Designing a minibinder for a Streptomyces Nudix hydrolase domain-containing protein

Target sequence: MDDVYVPWPRFDRRVFHLLLDEQQRLLLCGACCRGWTVPQVRLDSGADYLGQATRFLQERFGLRDPRFSALYGLHQSRSDATWESDHPTPSRVFIVHITDEQAENARNAGHSHALWPVPQLRRRRREVFPEGVALLTAGYTEGWLPDGPIELS

Starting binder, 94 residues: MRIRTFFRDDDLVKEVGDYRIVASPSDDGKSVTARVTDADGREVFTAKARIERDGSSRRIKGPVSFEAAPDISEDDFQLLMLESLFAIDRYLER

The predicted pose of the binder on its target:
Amino acid sequence: MDDVYVPWPRFDRRVFHLLLDEQQRLLLCGACCRGWTVPQVRLDSGADYLGQATRFLQERFGLRDPRFSALYGLHQSRSDATWESDHPTPSRVFIVHITDEQAENARNAGHSHALWPVPQLRRRRREVFPEGVALLTAGYTEGWLPDGPIELS
Amino acid sequence: MRIRTFFRDDDLVKEVGDYRIVASPSDDGKSVTARVTDADGREVFTAKARIERDGSSRRIKGPVSFEAAPDISEDDFQLLMLESLFAIDRYLER
């Protein structure tokens, strides 16, 4: 099951990838229940976010030298139905710049892939999960957010 | 982690775990500030966003400034940055 919503009963830490092409379109992957998400990988034990993000992008999309530009934190759940926990699972979101060619290749790599420009992402933000994806993408591209040093994670 | 959001007068209040976030407009209406207090009532994080009118809507204009108390962990900084942005964004939707 490829669920866009991940319950937080345990140590399910993820890296999310906001792949932005030269036209500032975001790569989205279709998910169940008419939702969209972004490429993600569950972390092994240990907090090597950058290393695992890099390996994932190489293995899934053939990106040998991904251009990471920013790193943000992200809760995996914004639902009141989540477990009561004093320790939110630390997930991270990388902004990754790709060429338009890489974006088209990534779109064509999956039947349910799409490239959305930021205005479309804002209009349809309720269809995109986890909830912070739309806000972080808009914030980064529109200059609200610092680029953030990658080593912060 | 419990998250609860509601309005109180012209403010948006958001509770995230032991943190309380209050998003309030400036007197001139040109910015919104989210102020975060911890369980002891100490202000530990602030996000300030300038806003502009976009037709009938309002949106964030330019960089958001973030300030955190020096004892805030990196994980909490990331949490509070995101949740403060959500609070401001939610405030602007009303």

The site combines a hydrophobic patch (target Y72, L74, L135, L136, W144, L145 and P146) with polar residues, including H75, R92 and R125. The starting binder meets it mainly through a helix, helped by I60, V64 and F66. All structures and outcomes here are computed predictions, untested by experiment.

1. What happens with E74D and F86S in the binder's helix?

Result: The mutant greatly underperforms the starting design in silico. Originally E74 rests against target L152, and F86 against target E131, G132 and L135. No reliable pose emerges afterward. Losing the aromatic ring is a plausible cause, but neither change is tested alone.

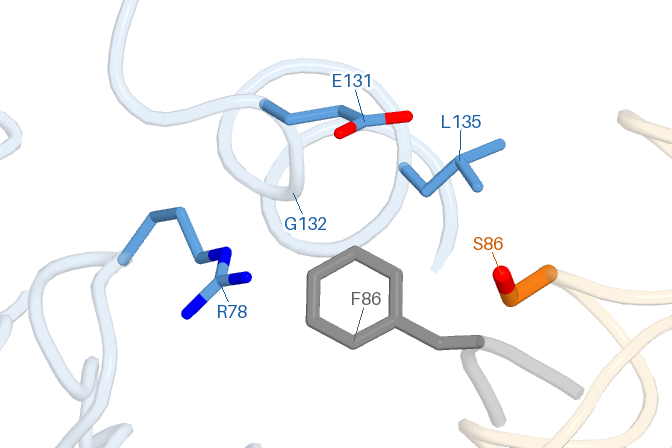
F86S near target E131, G132 and L135, with the old side chain gray, the new one orange and target residues blue. Only one of the repeated predictions is pictured each time, with dashes for its possible hydrogen bonds; the discussion ignores those that don't recur across predictions.

2. How do F66H, in a strand, and L79I, in the helix, fare?

Result: They underperform in silico. F66 lies against target L145 and P146, whereas the more polar histidine only grazes P146. I79 loses leucine's contact with target H75. The binder shifts, separating its Q78 from target Y72 and breaking a hydrogen bond to G73, while its L85 trades target L145 for P146.

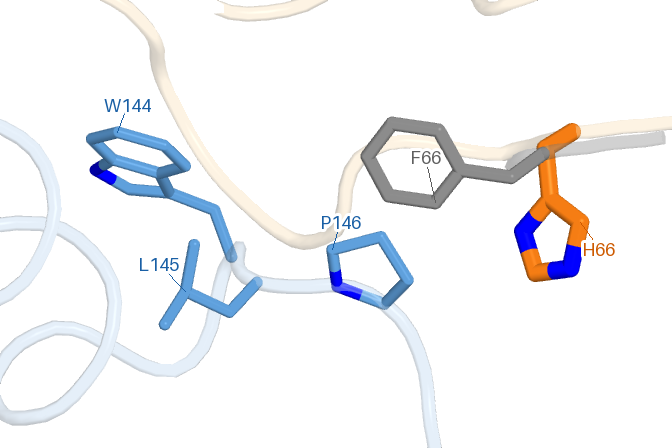
F66H near target W144, L145 and P146.

3. What about I60D in a strand with E83D in the helix?

Result: This pair underperforms by a wide computed margin. I60 covered target W144, and E83 hydrogen-bonded to target H75. In a different pose, D60 merely brushes target R126, and D83 target A31 and C32. A charge probably suits the hydrophobic patch poorly, though either change could be responsible.

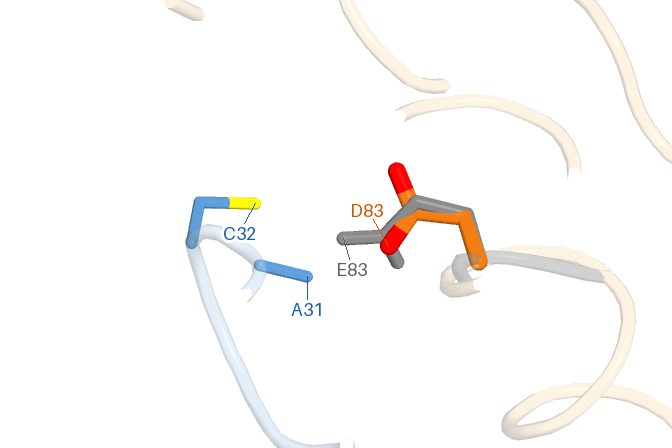
E83D near target A31 and C32, with the old binder laid onto the new pose.

4. Does D89E, lengthening an acid on the helix, matter?

Result: In silico, it underperforms severely. D89 forms a salt bridge with target R125 and touches L135, but the mutant cannot be placed reliably. Since charge is preserved, reach and geometry seem important in this design.

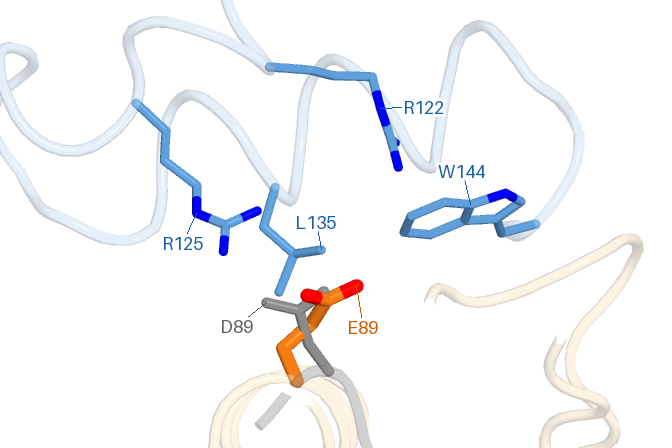
D89E near target R122, R125, L135 and W144.

5. What follows from F66I with D89R?

Result: The mutant heavily underperforms in silico. Its pose is uncertain. Isoleucine removes the ring that met target L145 and P146, and arginine puts a positive charge where aspartate paired with target R125. Both may contribute.

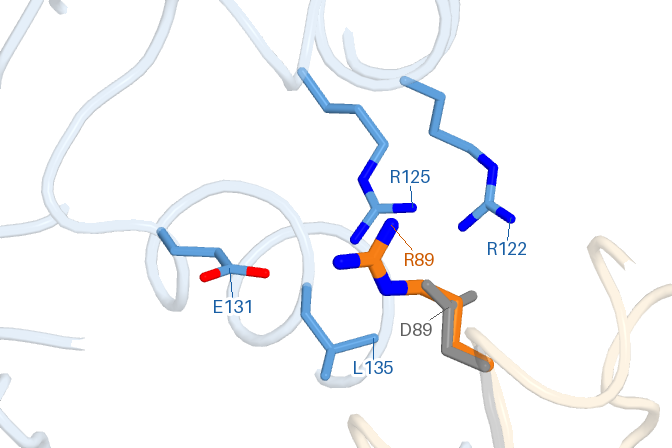
D89R laid onto the earlier pose, near target R122, R125, E131 and L135.

6. How does M1W at the binder's N-terminus do?

Result: It underperforms in silico. Methionine nestles against target H75 and P88, while tryptophan only skims target R78. The bulky ring may fit less well than a flexible chain.

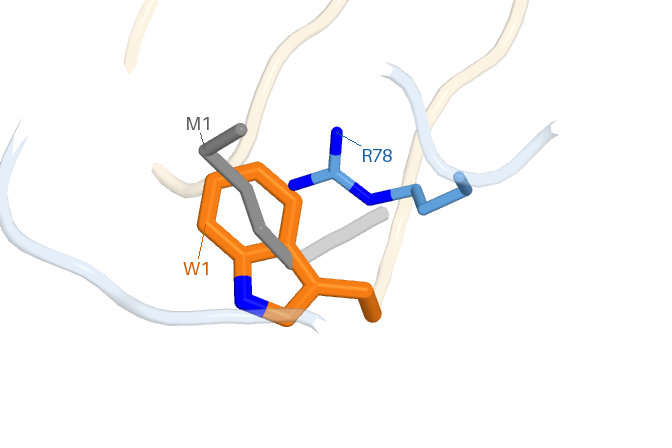
M1W near target R78, with the old binder laid onto the new pose.

7. What does F77Y, adding a hydroxyl on the helix, do?

Result: The mutant outperforms the starting design in silico and becomes the current lead. Neither ring contacts the target consistently, so the contacts leave the gain unexplained.

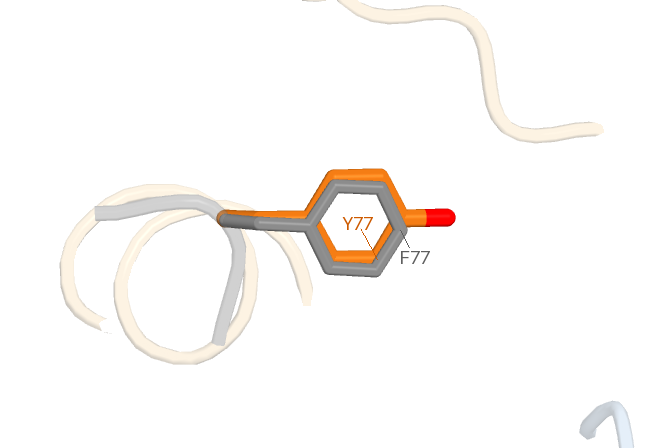
F77Y, with no target residue close enough to draw.

8. How do the helix changes D89E and E93D work together?

Result: They underperform the current lead badly in silico. E89 keeps the contact with target L135 but loses the salt bridge to R125. D93 takes up that bridge, where E93 only grazed target R125 and R126 in the current lead. Relocating the bridge this way apparently does not compensate.

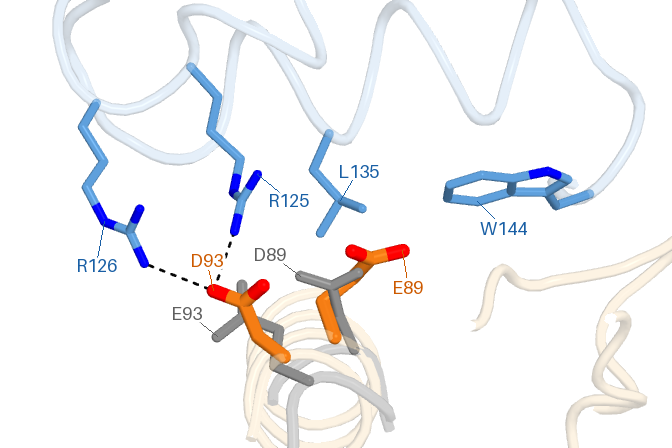
D89E and E93D near target R125, R126, L135 and W144.

9. What if the helix takes L79I and L82I?

Result: The mutant roughly matches the current lead in silico and is not kept. Position 79 moves from target H75 to P90, and position 82 retains target L136 but leaves L74. Binder M1 also loses target P88. Preserving hydrophobic bulk may make these rearrangements tolerable.

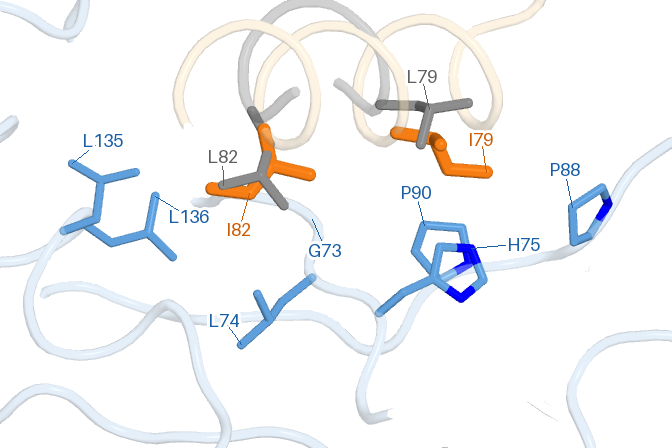
L79I and L82I near target L74, H75, P90 and L136.

10. And M1L with L79M?

Result: Together they underperform sharply in silico. M79 still meets target H75, but L1 gives up methionine's contacts with target H75 and P88. This points toward position 1, as M1W does, without isolating it.

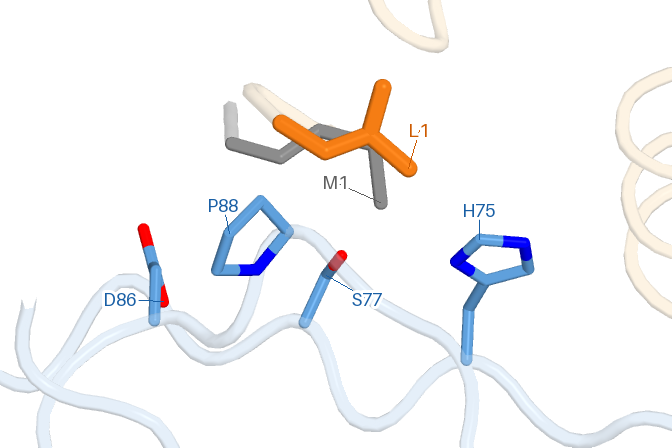
M1L near target H75, S77, D86 and P88.

11. What comes of D27A in a loop and D75E in the helix?

Result: In silico, the combination underperforms. Position 27 has no lasting target contact either way. D75 touches target P90 and forms a salt bridge with R92, whereas the longer E75 only brushes target P88. A new backbone hydrogen bond between binder M1 and target S85 seems insufficient to compensate.

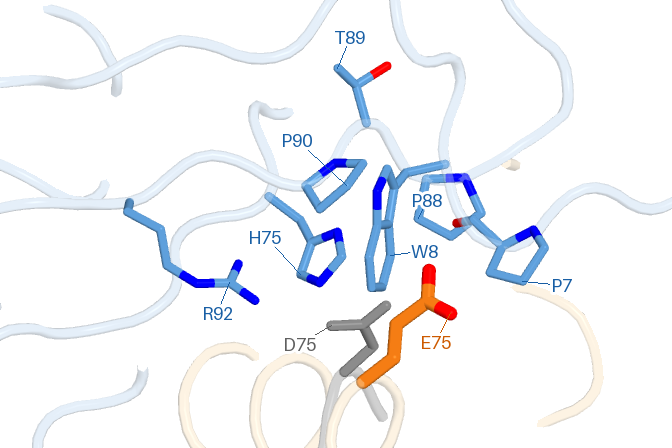
D75E near target P88, P90 and R92.

12. How does D75E fare alongside Q78S, also in the helix?

Result: The mutant underperforms by a large computed margin. Both positions disengage: 75 from target P90 and R92, and 78 from target Y72 and G73. Serine is probably too short to keep glutamine's hydrogen bond to the G73 backbone. The binder shifts, and its F66 leaves target L145.

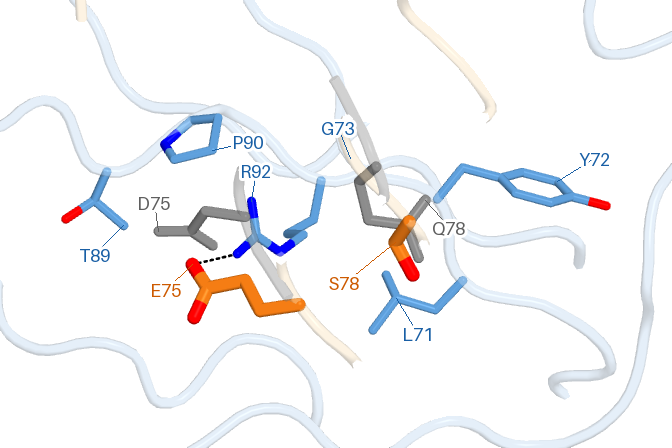
Q78S and D75E near target Y72, G73, P90 and R92.

13. What do the strand changes S57D and R59Q bring?

Result: They outperform the current lead in silico, and both are carried forward. S57 had no stable partner, while D57 forms a salt bridge with target R125. R59 sat near the like-charged target R122, which Q59 now touches and hydrogen-bonds. As the pose shifts, binder R58 and I60 gain backbone hydrogen bonds with target R125 and R122, respectively, and I60 moves from target W144 to L135. Binder V64 loses its hydrogen bond to W144, and M1 its contact with target P88. Better charge matching is the likely reason, with the credit belonging to the pair.

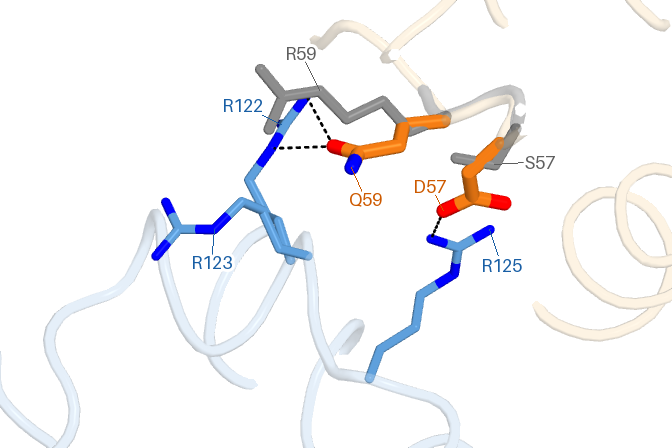
R59Q and S57D near target R122, R123 and R125, with the old binder laid onto the new pose.

14. What does D89E do in this setting, with the strand change F7W?

Result: The mutant is about level in silico, so the current lead stays. Neither residue at position 7 engages the target. E89 keeps target L135 but loses D89's salt bridges to R125 and R126, and approaches the like-charged target E131. Binder E93 also loses R126. Meanwhile, binder D57 gains a bridge to R126 and Q59 a hydrogen bond to R125, which may cushion a change that was costly earlier.

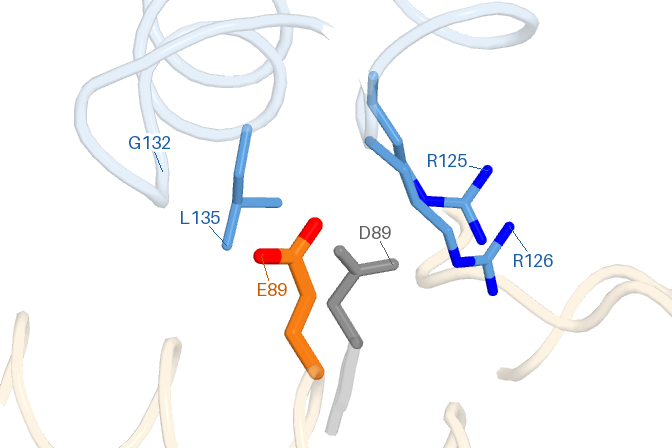
D89E near target R125, R126, G132 and L135.

15. How does the strand respond to D57E and I60D?

Result: The mutant strongly underperforms in silico. D57 paired with target R125, while I60 touched target L135 and made a backbone hydrogen bond with R122. No dependable pose remains. Both mutants containing I60D fare poorly, suggesting that this position needs a nonpolar side chain, though neither isolates it.

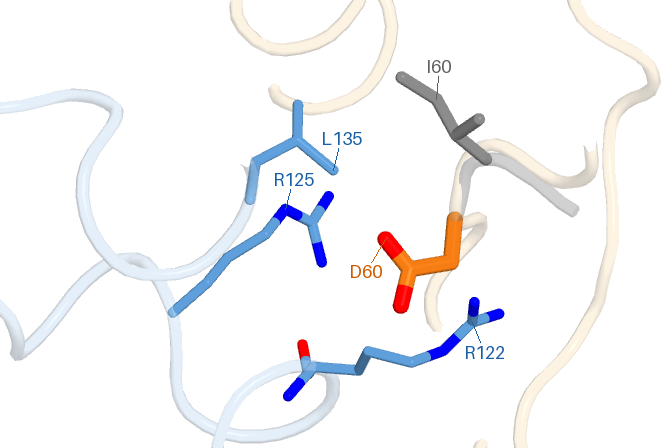
I60D laid onto the earlier pose, near target R122, R125 and L135.

16. What does reversing a loop charge with K30E do?

Result: Performance in silico is essentially unchanged, and the change is not kept. Neither side chain holds a contact with the target, which is consistent with that outcome.

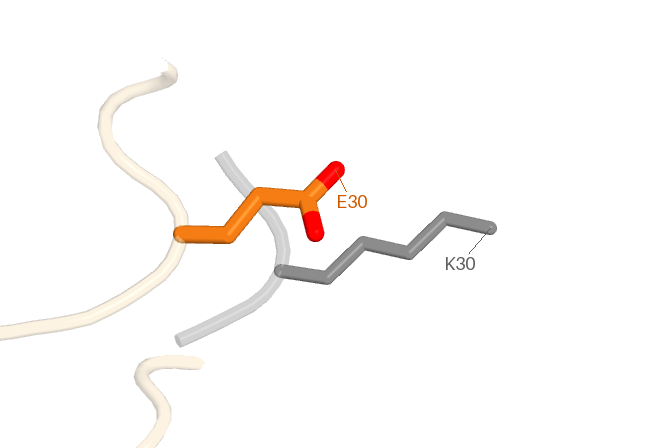
K30E, with no target residue close enough to draw.

The best design carries S57D, R59Q and F77Y, and far outperforms the start in silico: MRIRTFFRDDDLVKEVGDYRIVASPSDDGKSVTARVTDADGREVFTAKARIERDGSDRQIKGPVSFEAAPDISEDDYQLLMLESLFAIDRYLER

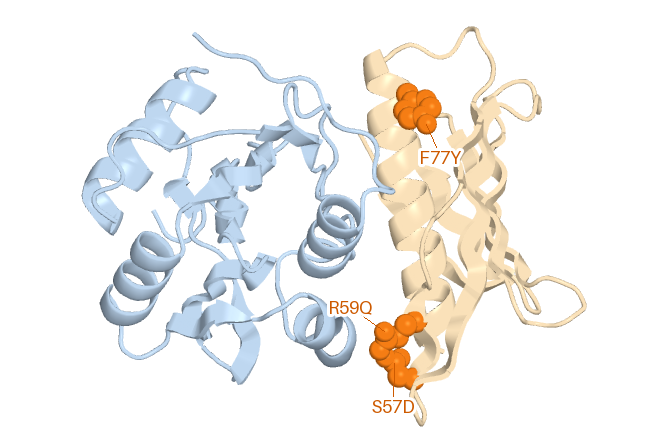
The final complex, with the target pale blue, the binder pale orange and side chains that differ from the start as orange spheres.

What does this target want from a binder? The predictions favor a hydrophobic face, with binder I60, V64, F66, M81, L82, L85 and F86 covering target Y72, L74, L135 and W144 to P146. They also favor methionine at binder position 1, against target H75, and glutamine at 78, reaching the backbone of target L71 and G73. Isoleucine is tolerated at 79 and 82 together, and tyrosine is preferred at 77 for no evident interface reason.

Around target R122, R125 and R126, the modelled preference is for acidic or neutral polar partners: binder D57, Q59, D89 and E93. Aspartate is the safer acid at 89, and probably at 75. The predictions argue against positive charges facing these arginines, an acid at 60, a short side chain at 78, and replacing the phenylalanines at 66 and 86, although these warnings rest on paired changes.